Substitutions in a nanobody against a RidA family protein

The target was a RidA family protein from Actinomycetes: MLVIDNPSTVAAPAGAYSHVARVDVGTGTLLFLSGQIALDDDGALVGPGDMAAQATRVFELIGAILAAHGATLADVVNIRTFLTDMAQLPQYGQVRRRVFTGPPPTSTTVEVSRLFRDGALLEVEVVAAVAAS

The starting nanobody, numbered sequentially along its chain, was: QVQLVESGGGMVQPGGSLRLSCAASGFAITFFAMSWVRRAPGKGPEWVSTIISGGSKTYYADSVKGRFTISRDNAKNTLYLQMNSLKPEDTALYYCARARGNFLKVSGMDHWGQGTQVTVSS

Structure prediction before any mutation:
Amino acid sequence: MLVIDNPSTVAAPAGAYSHVARVDVGTGTLLFLSGQIALDDDGALVGPGDMAAQATRVFELIGAILAAHGATLADVVNIRTFLTDMAQLPQYGQVRRRVFTGPPPTSTTVEVSRLFRDGALLEVEVVAAVAAS
Amino acid sequence: QVQLVESGGGMVQPGGSLRLSCAASGFAITFFAMSWVRRAPGKGPEWVSTIISGGSKTYYADSVKGRFTISRDNAKNTLYLQMNSLKPEDTALYYCARARGNFLKVSGMDHWGQGTQVTVSS
Repeated sequence: MLVIDNPSTVAAPAGAYSHVARVDVGTGTLLFLSGQIALDDDGALVGPGDMAAQATRVFELIGAILAAHGATLADVVNIRTFLTDMAQLPQYGQVRRRVFTGPPPTSTTVEVSRLFRDGALLEVEVVAAVAAS
Repeated sequence: QVQLVESGGGMVQPGGSLRLSCAASGFAITFFAMSWVRRAPGKGPEWVSTIISGGSKTYYADSVKGRFTISRDNAKNTLYLQMNSLKPEDTALYYCARARGNFLKVSGMDHWGQGTQVTVSS
């Protein structure tokens, strides 16, 4: 079964895309999430210039989307992180360690020249997997 | 390992107030939906309140709306329930819970504390 939606727990996407796709695979489920940047419910940037504040907001958004589909951040198996300044990796990492307290997901972290919104310091995209109960 | 430890229960007269605390460890509460659930004597569990990940958005059962306030302190990793204008029917064992789904229902909770007793009687 395939479901593509936008959970009411977060603001609607800023453009023509969906926050999450749910794909049932055998007895398990995969959740593919669109990359998130640190926007509040009104679409304003959270924490200008503050990597820790932005990373915190991004993981809060991801957590809210996952919860709508019966998952949590503990179910994340793959994470891609796009930073505008790799020198801020330690500040991002400090927040990320509080999110992934068990075996960490597979990971890619890169520096990019720009993100979707001016002032966004990071964008994070995850895949989560939920085993059948 | 996820642990949730409630405190702040006790005996109070009708119309009184109590503040419950839930100390969380093994995860950061700011990234999760967190709830209070209560079990009155002789009854099954009843969802009371939820605060969702990422914001100040909060939800309440009709029976407590306007009297109870859920909040959290992310720096202390602690969930709170401020209970005002308490009534005898609020007497229950109150549990802190983490949600993994239907976060406005008991069935959506995946981790539980052991509970703290609230008794409202004259």

All the structures and binding effects here came from computation, and none was measured.

The first round changed the binder's Thr30, in CDR1, to Glu. The model suggested that this left affinity far lower than before. Thr30 had made a hydrogen bond to the target's Glu60, and with glutamate the binder could no longer be placed reliably. A likely reason is that a hydrogen bond donor gave way to a negative charge facing another negative charge. The parent sequence, meaning the best design so far, stayed as it was.

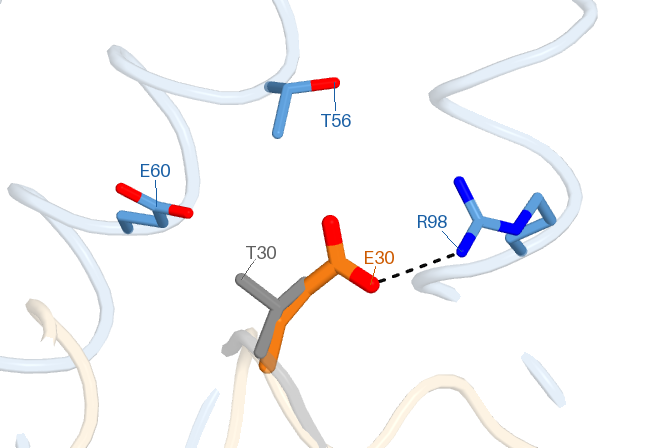
Thr30 to Glu, with the old side chain in gray, the new one in orange and the target's Thr56, Glu60 and Arg98 in blue. Throughout, dashed lines are the polar contacts of just the one model drawn; the discussion ignores those that don't recur across predictions.

Round two examined Phe31 to Trp, also in CDR1, and the predicted result was a large loss of binding relative to the parent sequence. Phe31 had nestled among the target's Thr56, Phe59, Glu60, Leu73, Arg98 and Val99, a largely nonpolar pocket formed by helices. The variant had no convincing bound arrangement, perhaps because the larger indole did not fit with the binder's loops as they then stood. Phe31 was kept.

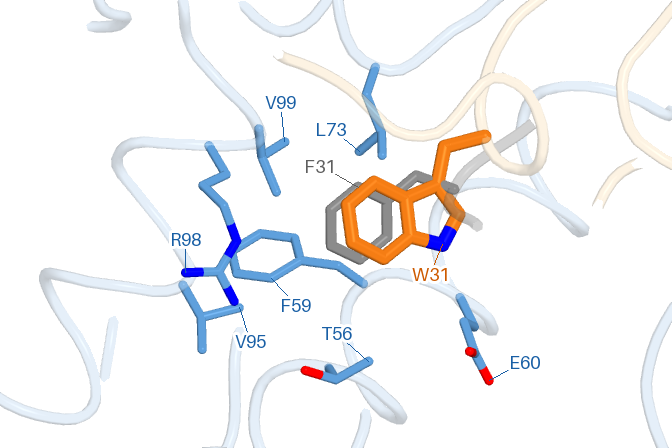
Phe31 to Trp among target residues including Phe59, Leu73, Val95 and Val99.

With Asn102 to Asp in CDR3, in round three, the binder was expected to bind about as tightly as before. Neither side chain made lasting contact with the target, which may be why the added charge mattered little. Elsewhere, the binder's Ser53 gained a hydrogen bond to the backbone of the target's Ala64, without evident benefit. The parent sequence was unchanged.

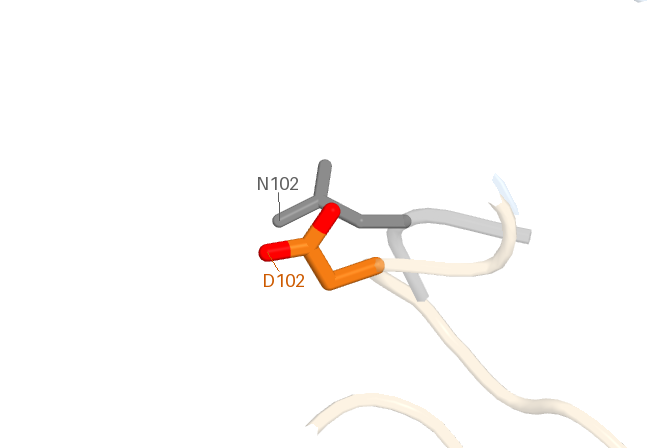
Asn102 to Asp, with no target residue near enough to be drawn.

Round four combined Ala28 to Ser, Thr30 to Arg, Gly55 to Tyr and Phe103 to Pro. In the prediction the set appeared highly detrimental to binding, and it was dropped. The binder's Ala28 had rested against the target's Arg98 and its Phe103 against Thr9, while Gly55 in CDR2 had no regular partner. No dependable complex emerged. Arginine may have been too long to replace threonine's bond to the target's Glu60, or proline may have bent CDR3, but the effects could not be separated.

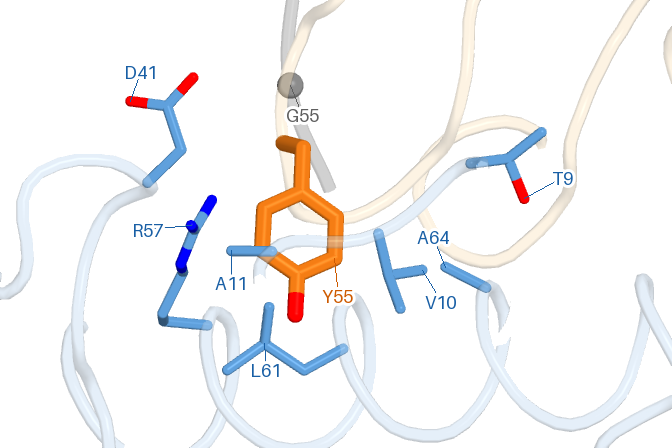
Gly55 to Tyr, with target residues including Thr9, Val10, Asp41 and Arg57.

Round five made the substitutions Phe31 to Leu, Gly54 to Ala, Gly101 to Arg and Phe103 to Met. Versus the parent sequence, this variant was computed to bind far worse, and it was discarded with its position on the target unresolved. Leucine would fill less of the pocket than Phe31 had. The binder's Gly54 had only grazed the target's Glu60, and its Gly101 the target's Ala67 and Gly70, so added side chains might also have crowded those surfaces.

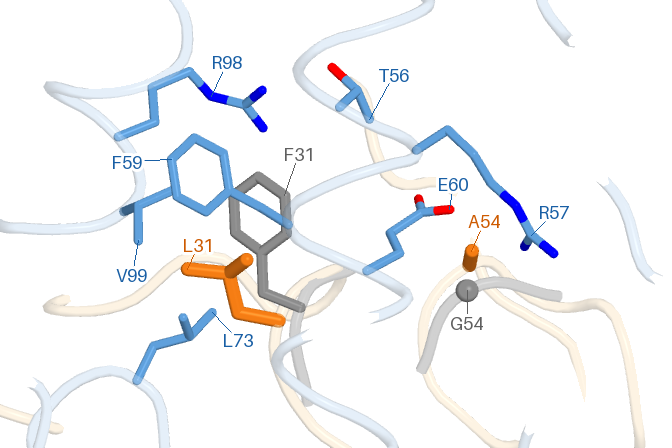
Phe31 to Leu and Gly54 to Ala, overlaid on the earlier design's pose, near the target's Arg57, Phe59, Glu60 and Leu73.

Round six brought Gly26 to Ser, Phe31 to Gln, Ile52 to His and Ser53 to Asn. Against the parent sequence, the variant was predicted to be much the weaker binder, and it was set aside. The backbone of the binder's Gly26 had hydrogen-bonded to the target's Thr101, and Ile52 in CDR2 had leaned on the target's Thr9. The variant found no clear binding mode. Polar groups replacing the nonpolar Phe31 and Ile52 were a plausible cause, since burying them costs their bonds to water.

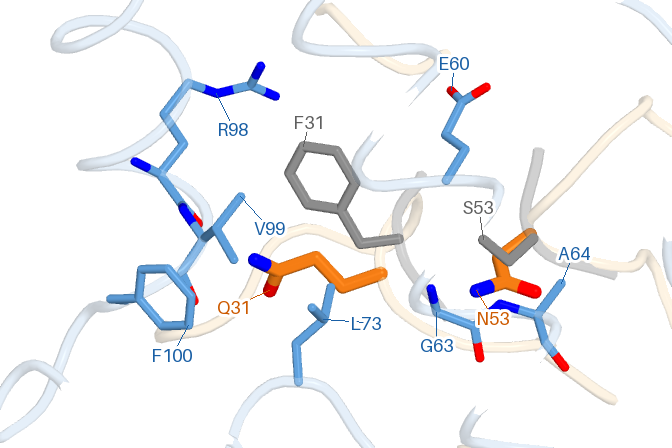
Phe31 to Gln and Ser53 to Asn, overlaid on the earlier design's pose, near the target's Glu60, Ala64, Leu73 and Val99.

In round seven, the model suggested that Ser53 to Tyr alone left affinity far lower. This small CDR2 residue had lain against a target helix, touching Ala64 and hydrogen-bonding to the backbone of Glu60. With tyrosine there was no trustworthy placement, probably because so close an approach left little room for an aromatic ring. The parent sequence stood.

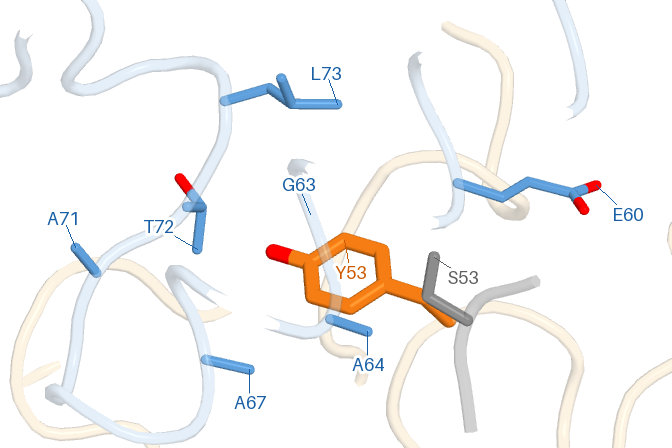
Ser53 to Tyr beside target residues including Glu60, Gly63, Ala64 and Ala67.

Round eight examined Phe31 to Trp, Ser53 to Pro, Ser56 to Gly and Asn102 to Asp together. The predicted result was a gain in binding, and this became the parent sequence. Trp31 kept the pocket contacts of phenylalanine, reached the target's Val95 and hydrogen-bonded to the backbone of its Thr56. Pro53 gave up serine's hydrogen bond but fitted against the target's Glu60, Gly63 and Ala64. The binder's Gly56 and Asp102 had no persistent contacts.

The same tryptophan had been very damaging alone, so its effect evidently depended on its companions. Compact, rigid proline may have seated CDR2 better on the helix, with glycine easing the turn, but no single substitution could be credited.

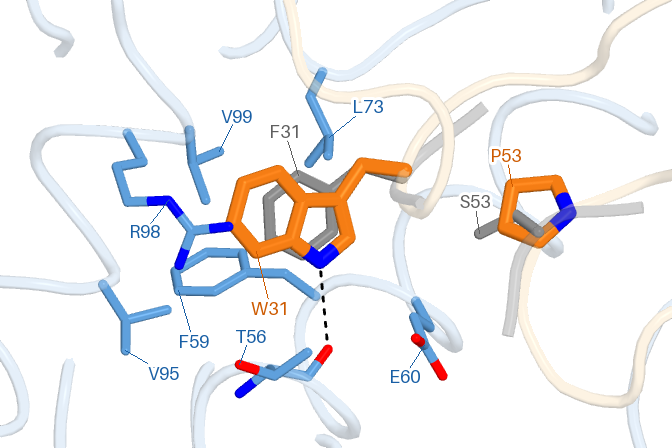
Phe31 to Trp and Ser53 to Pro, with target residues including Thr56, Phe59, Glu60 and Val95.

With Thr30 to His, in round nine, the binder was expected to bind much less tightly than the new parent sequence, and threonine stayed. Its hydrogen bond to the target's Glu60 gave way to an uncertain complex. Histidine can donate such a bond too, so this result, alongside that for glutamate, suggested that threonine's small size and short reach mattered.

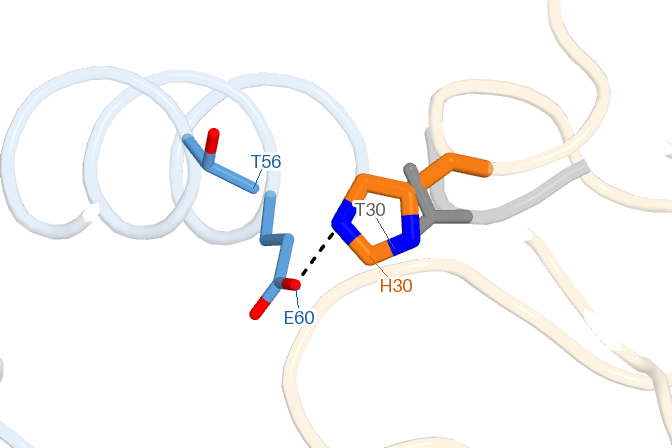
Thr30 to His beside the target's Thr56 and Glu60.

Round ten combined Trp31 to Gln, Pro53 to Arg, Gly54 to Arg and Arg100 to His. As modelled, these appeared severely detrimental to binding, and none was kept. Arg100 in CDR3 had formed a salt bridge with the target's Asp75, touched Thr72 and shared a backbone hydrogen bond with Ala71. Histidine, shorter and mostly uncharged, would struggle to preserve that bridge. The variant also lost the aromatic ring in the pocket and added bulk beside the helix, and any of these could explain why it did not settle on the target.

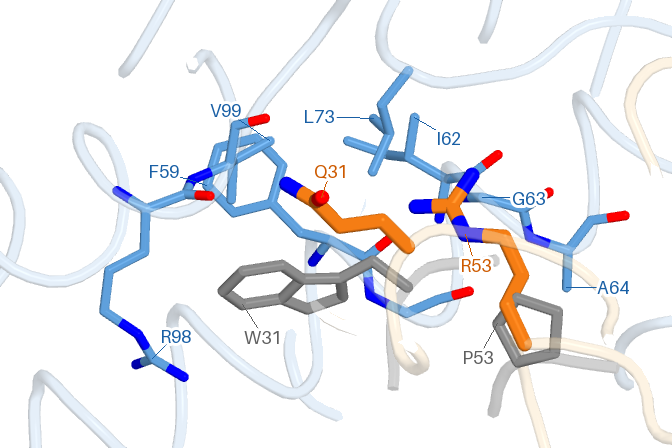
Trp31 to Gln and Pro53 to Arg, overlaid on the earlier design's pose, near the target's Phe59, Glu60, Gly63 and Ala64.

Round eleven changed Tyr59 in the binder's CDR2 to Leu. Versus the parent sequence, it was predicted to bind worse, so tyrosine remained. Tyr59 had just brushed the target's Thr9, whereas leucine made no consistent contact, and the backbone hydrogen bond between the binder's Arg100 and the target's Ala71 disappeared. The tyrosine may therefore have helped to position the binding loops.

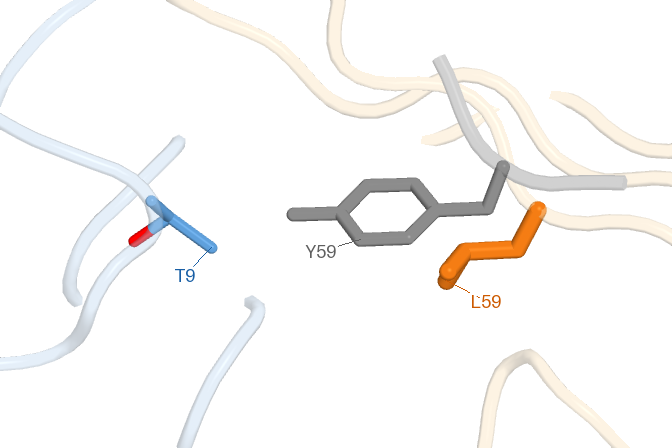
Tyr59 to Leu near the target's Thr9.

Round twelve changed Phe32 in CDR1 to Lys. By the computation, this variant was probably a far weaker binder than the parent sequence, and it was dropped. Phe32 had lain against the target's Thr72, and with lysine no reliable complex was found. A flexible, charged chain presumably could not stand in for the ring's flat, nonpolar face.

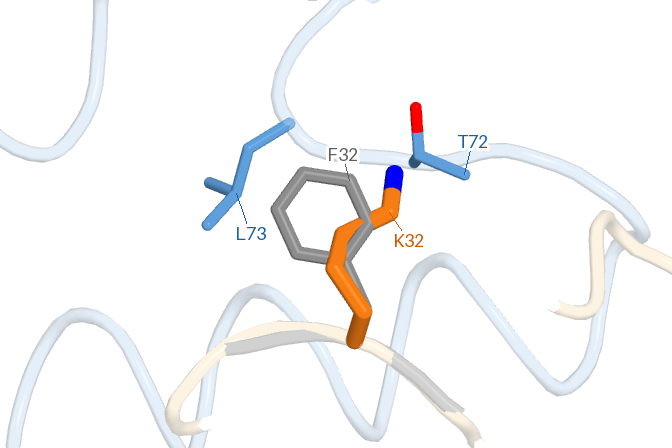
Phe32 to Lys, overlaid on the earlier design's pose, beside the target's Thr72 and Leu73.

In round thirteen, the model suggested that Asp110 to Ser, in CDR3, left affinity higher than before, and the substitution entered the parent sequence. Neither residue held any regular contact with the target, so the contacts did not explain the gain. An indirect effect of charge or loop shape was possible.

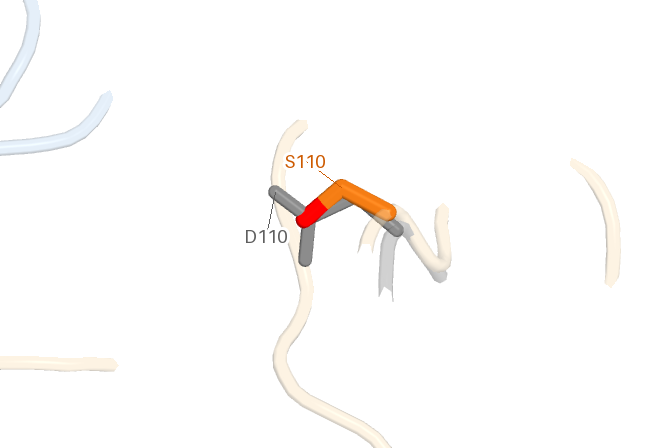
Asp110 to Ser, with no target residue close enough to show.

Round fourteen examined Thr30 to Glu, Trp31 to Phe, Pro53 to Ser and Phe103 to Pro. The predicted result was a large loss of binding, and the parent sequence was retained. The variant, whose placement was doubtful, lacked both the Pro53 that had fitted the target helix and the Phe103 ring that had touched the target's Thr9 and Ala67. Glu30, already very harmful alone, was a natural suspect, though this round did not isolate it.

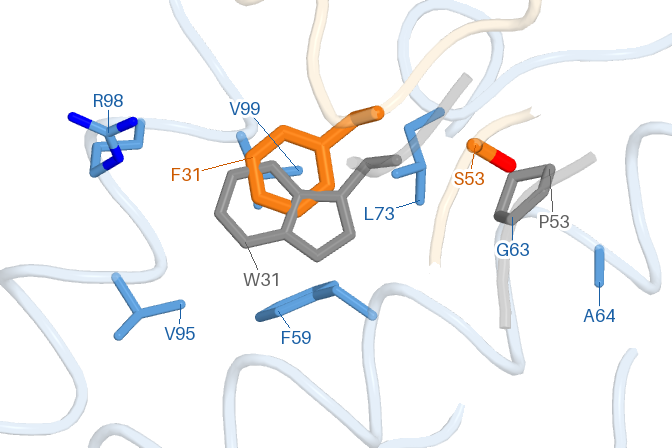
Trp31 to Phe and Pro53 to Ser, with target residues including Phe59, Gly63, Ala64 and Leu73.

With Trp31 to Phe alone, in round fifteen, the binder was expected to bind more tightly, and the substitution was kept. Phenylalanine gave up the hydrogen bond to the target's Thr56 and the contact with Val95 while retaining the rest of the pocket. The contacts alone did not account for this, although the smaller ring may have fitted with less strain. Both direct comparisons thus favored phenylalanine, suggesting that the gain in round eight had come from tryptophan's companions.

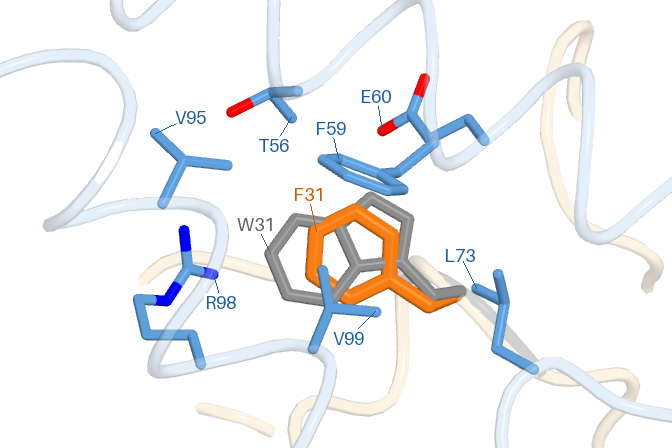
Trp31 to Phe among target residues including Thr56, Phe59, Leu73 and Val95.

That variant was the best design overall: QVQLVESGGGMVQPGGSLRLSCAASGFAITFFAMSWVRRAPGKGPEWVSTIIPGGGKTYYADSVKGRFTISRDNAKNTLYLQMNSLKPEDTALYYCARARGDFLKVSGMSHWGQGTQVTVSS

It was predicted to bind far better than the starting nanobody, with a confidently modelled interface, and it carried Ser53 to Pro, Ser56 to Gly, Asn102 to Asp and Asp110 to Ser.

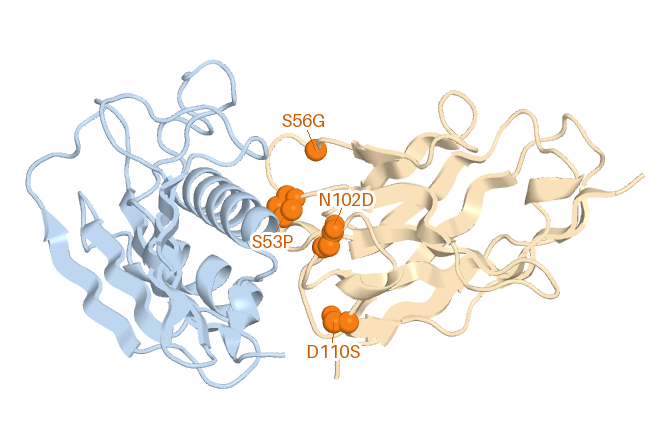
The whole final complex, with the target in pale blue, the binder in pale orange and the side chains that differ from the start as orange spheres.

So what did this target want from a binder? In CDR1, the predictions favored a small hydrogen bond donor, Thr30, facing the target's Glu60, the ring of Phe31 in the pocket around the target's Phe59, Leu73 and Val99, and another ring, Phe32, on its Thr72. In CDR2 they favored a compact residue at position 53, proline in the best design, against the target helix. Around it, the binder's Ile52 touched the target's Thr9, the Gly54 backbone hydrogen-bonded to the target's Arg57, and Lys57 did so to the backbone of the target's Ser8. CDR3 supplied the positive Arg100 for the target's Asp75 and the nonpolar Phe103 for its Thr9 and Ala67.

With little or no direct contact, the binder's Tyr59 was still preferred to leucine, and Ser110 to aspartate. The predictions argued against acidic or larger residues at binder position 30, tryptophan at 31, lysine at 32 and a bulky side chain at 53. Glutamine at 31 and proline at 103 fared poorly too, but were seen only alongside other substitutions.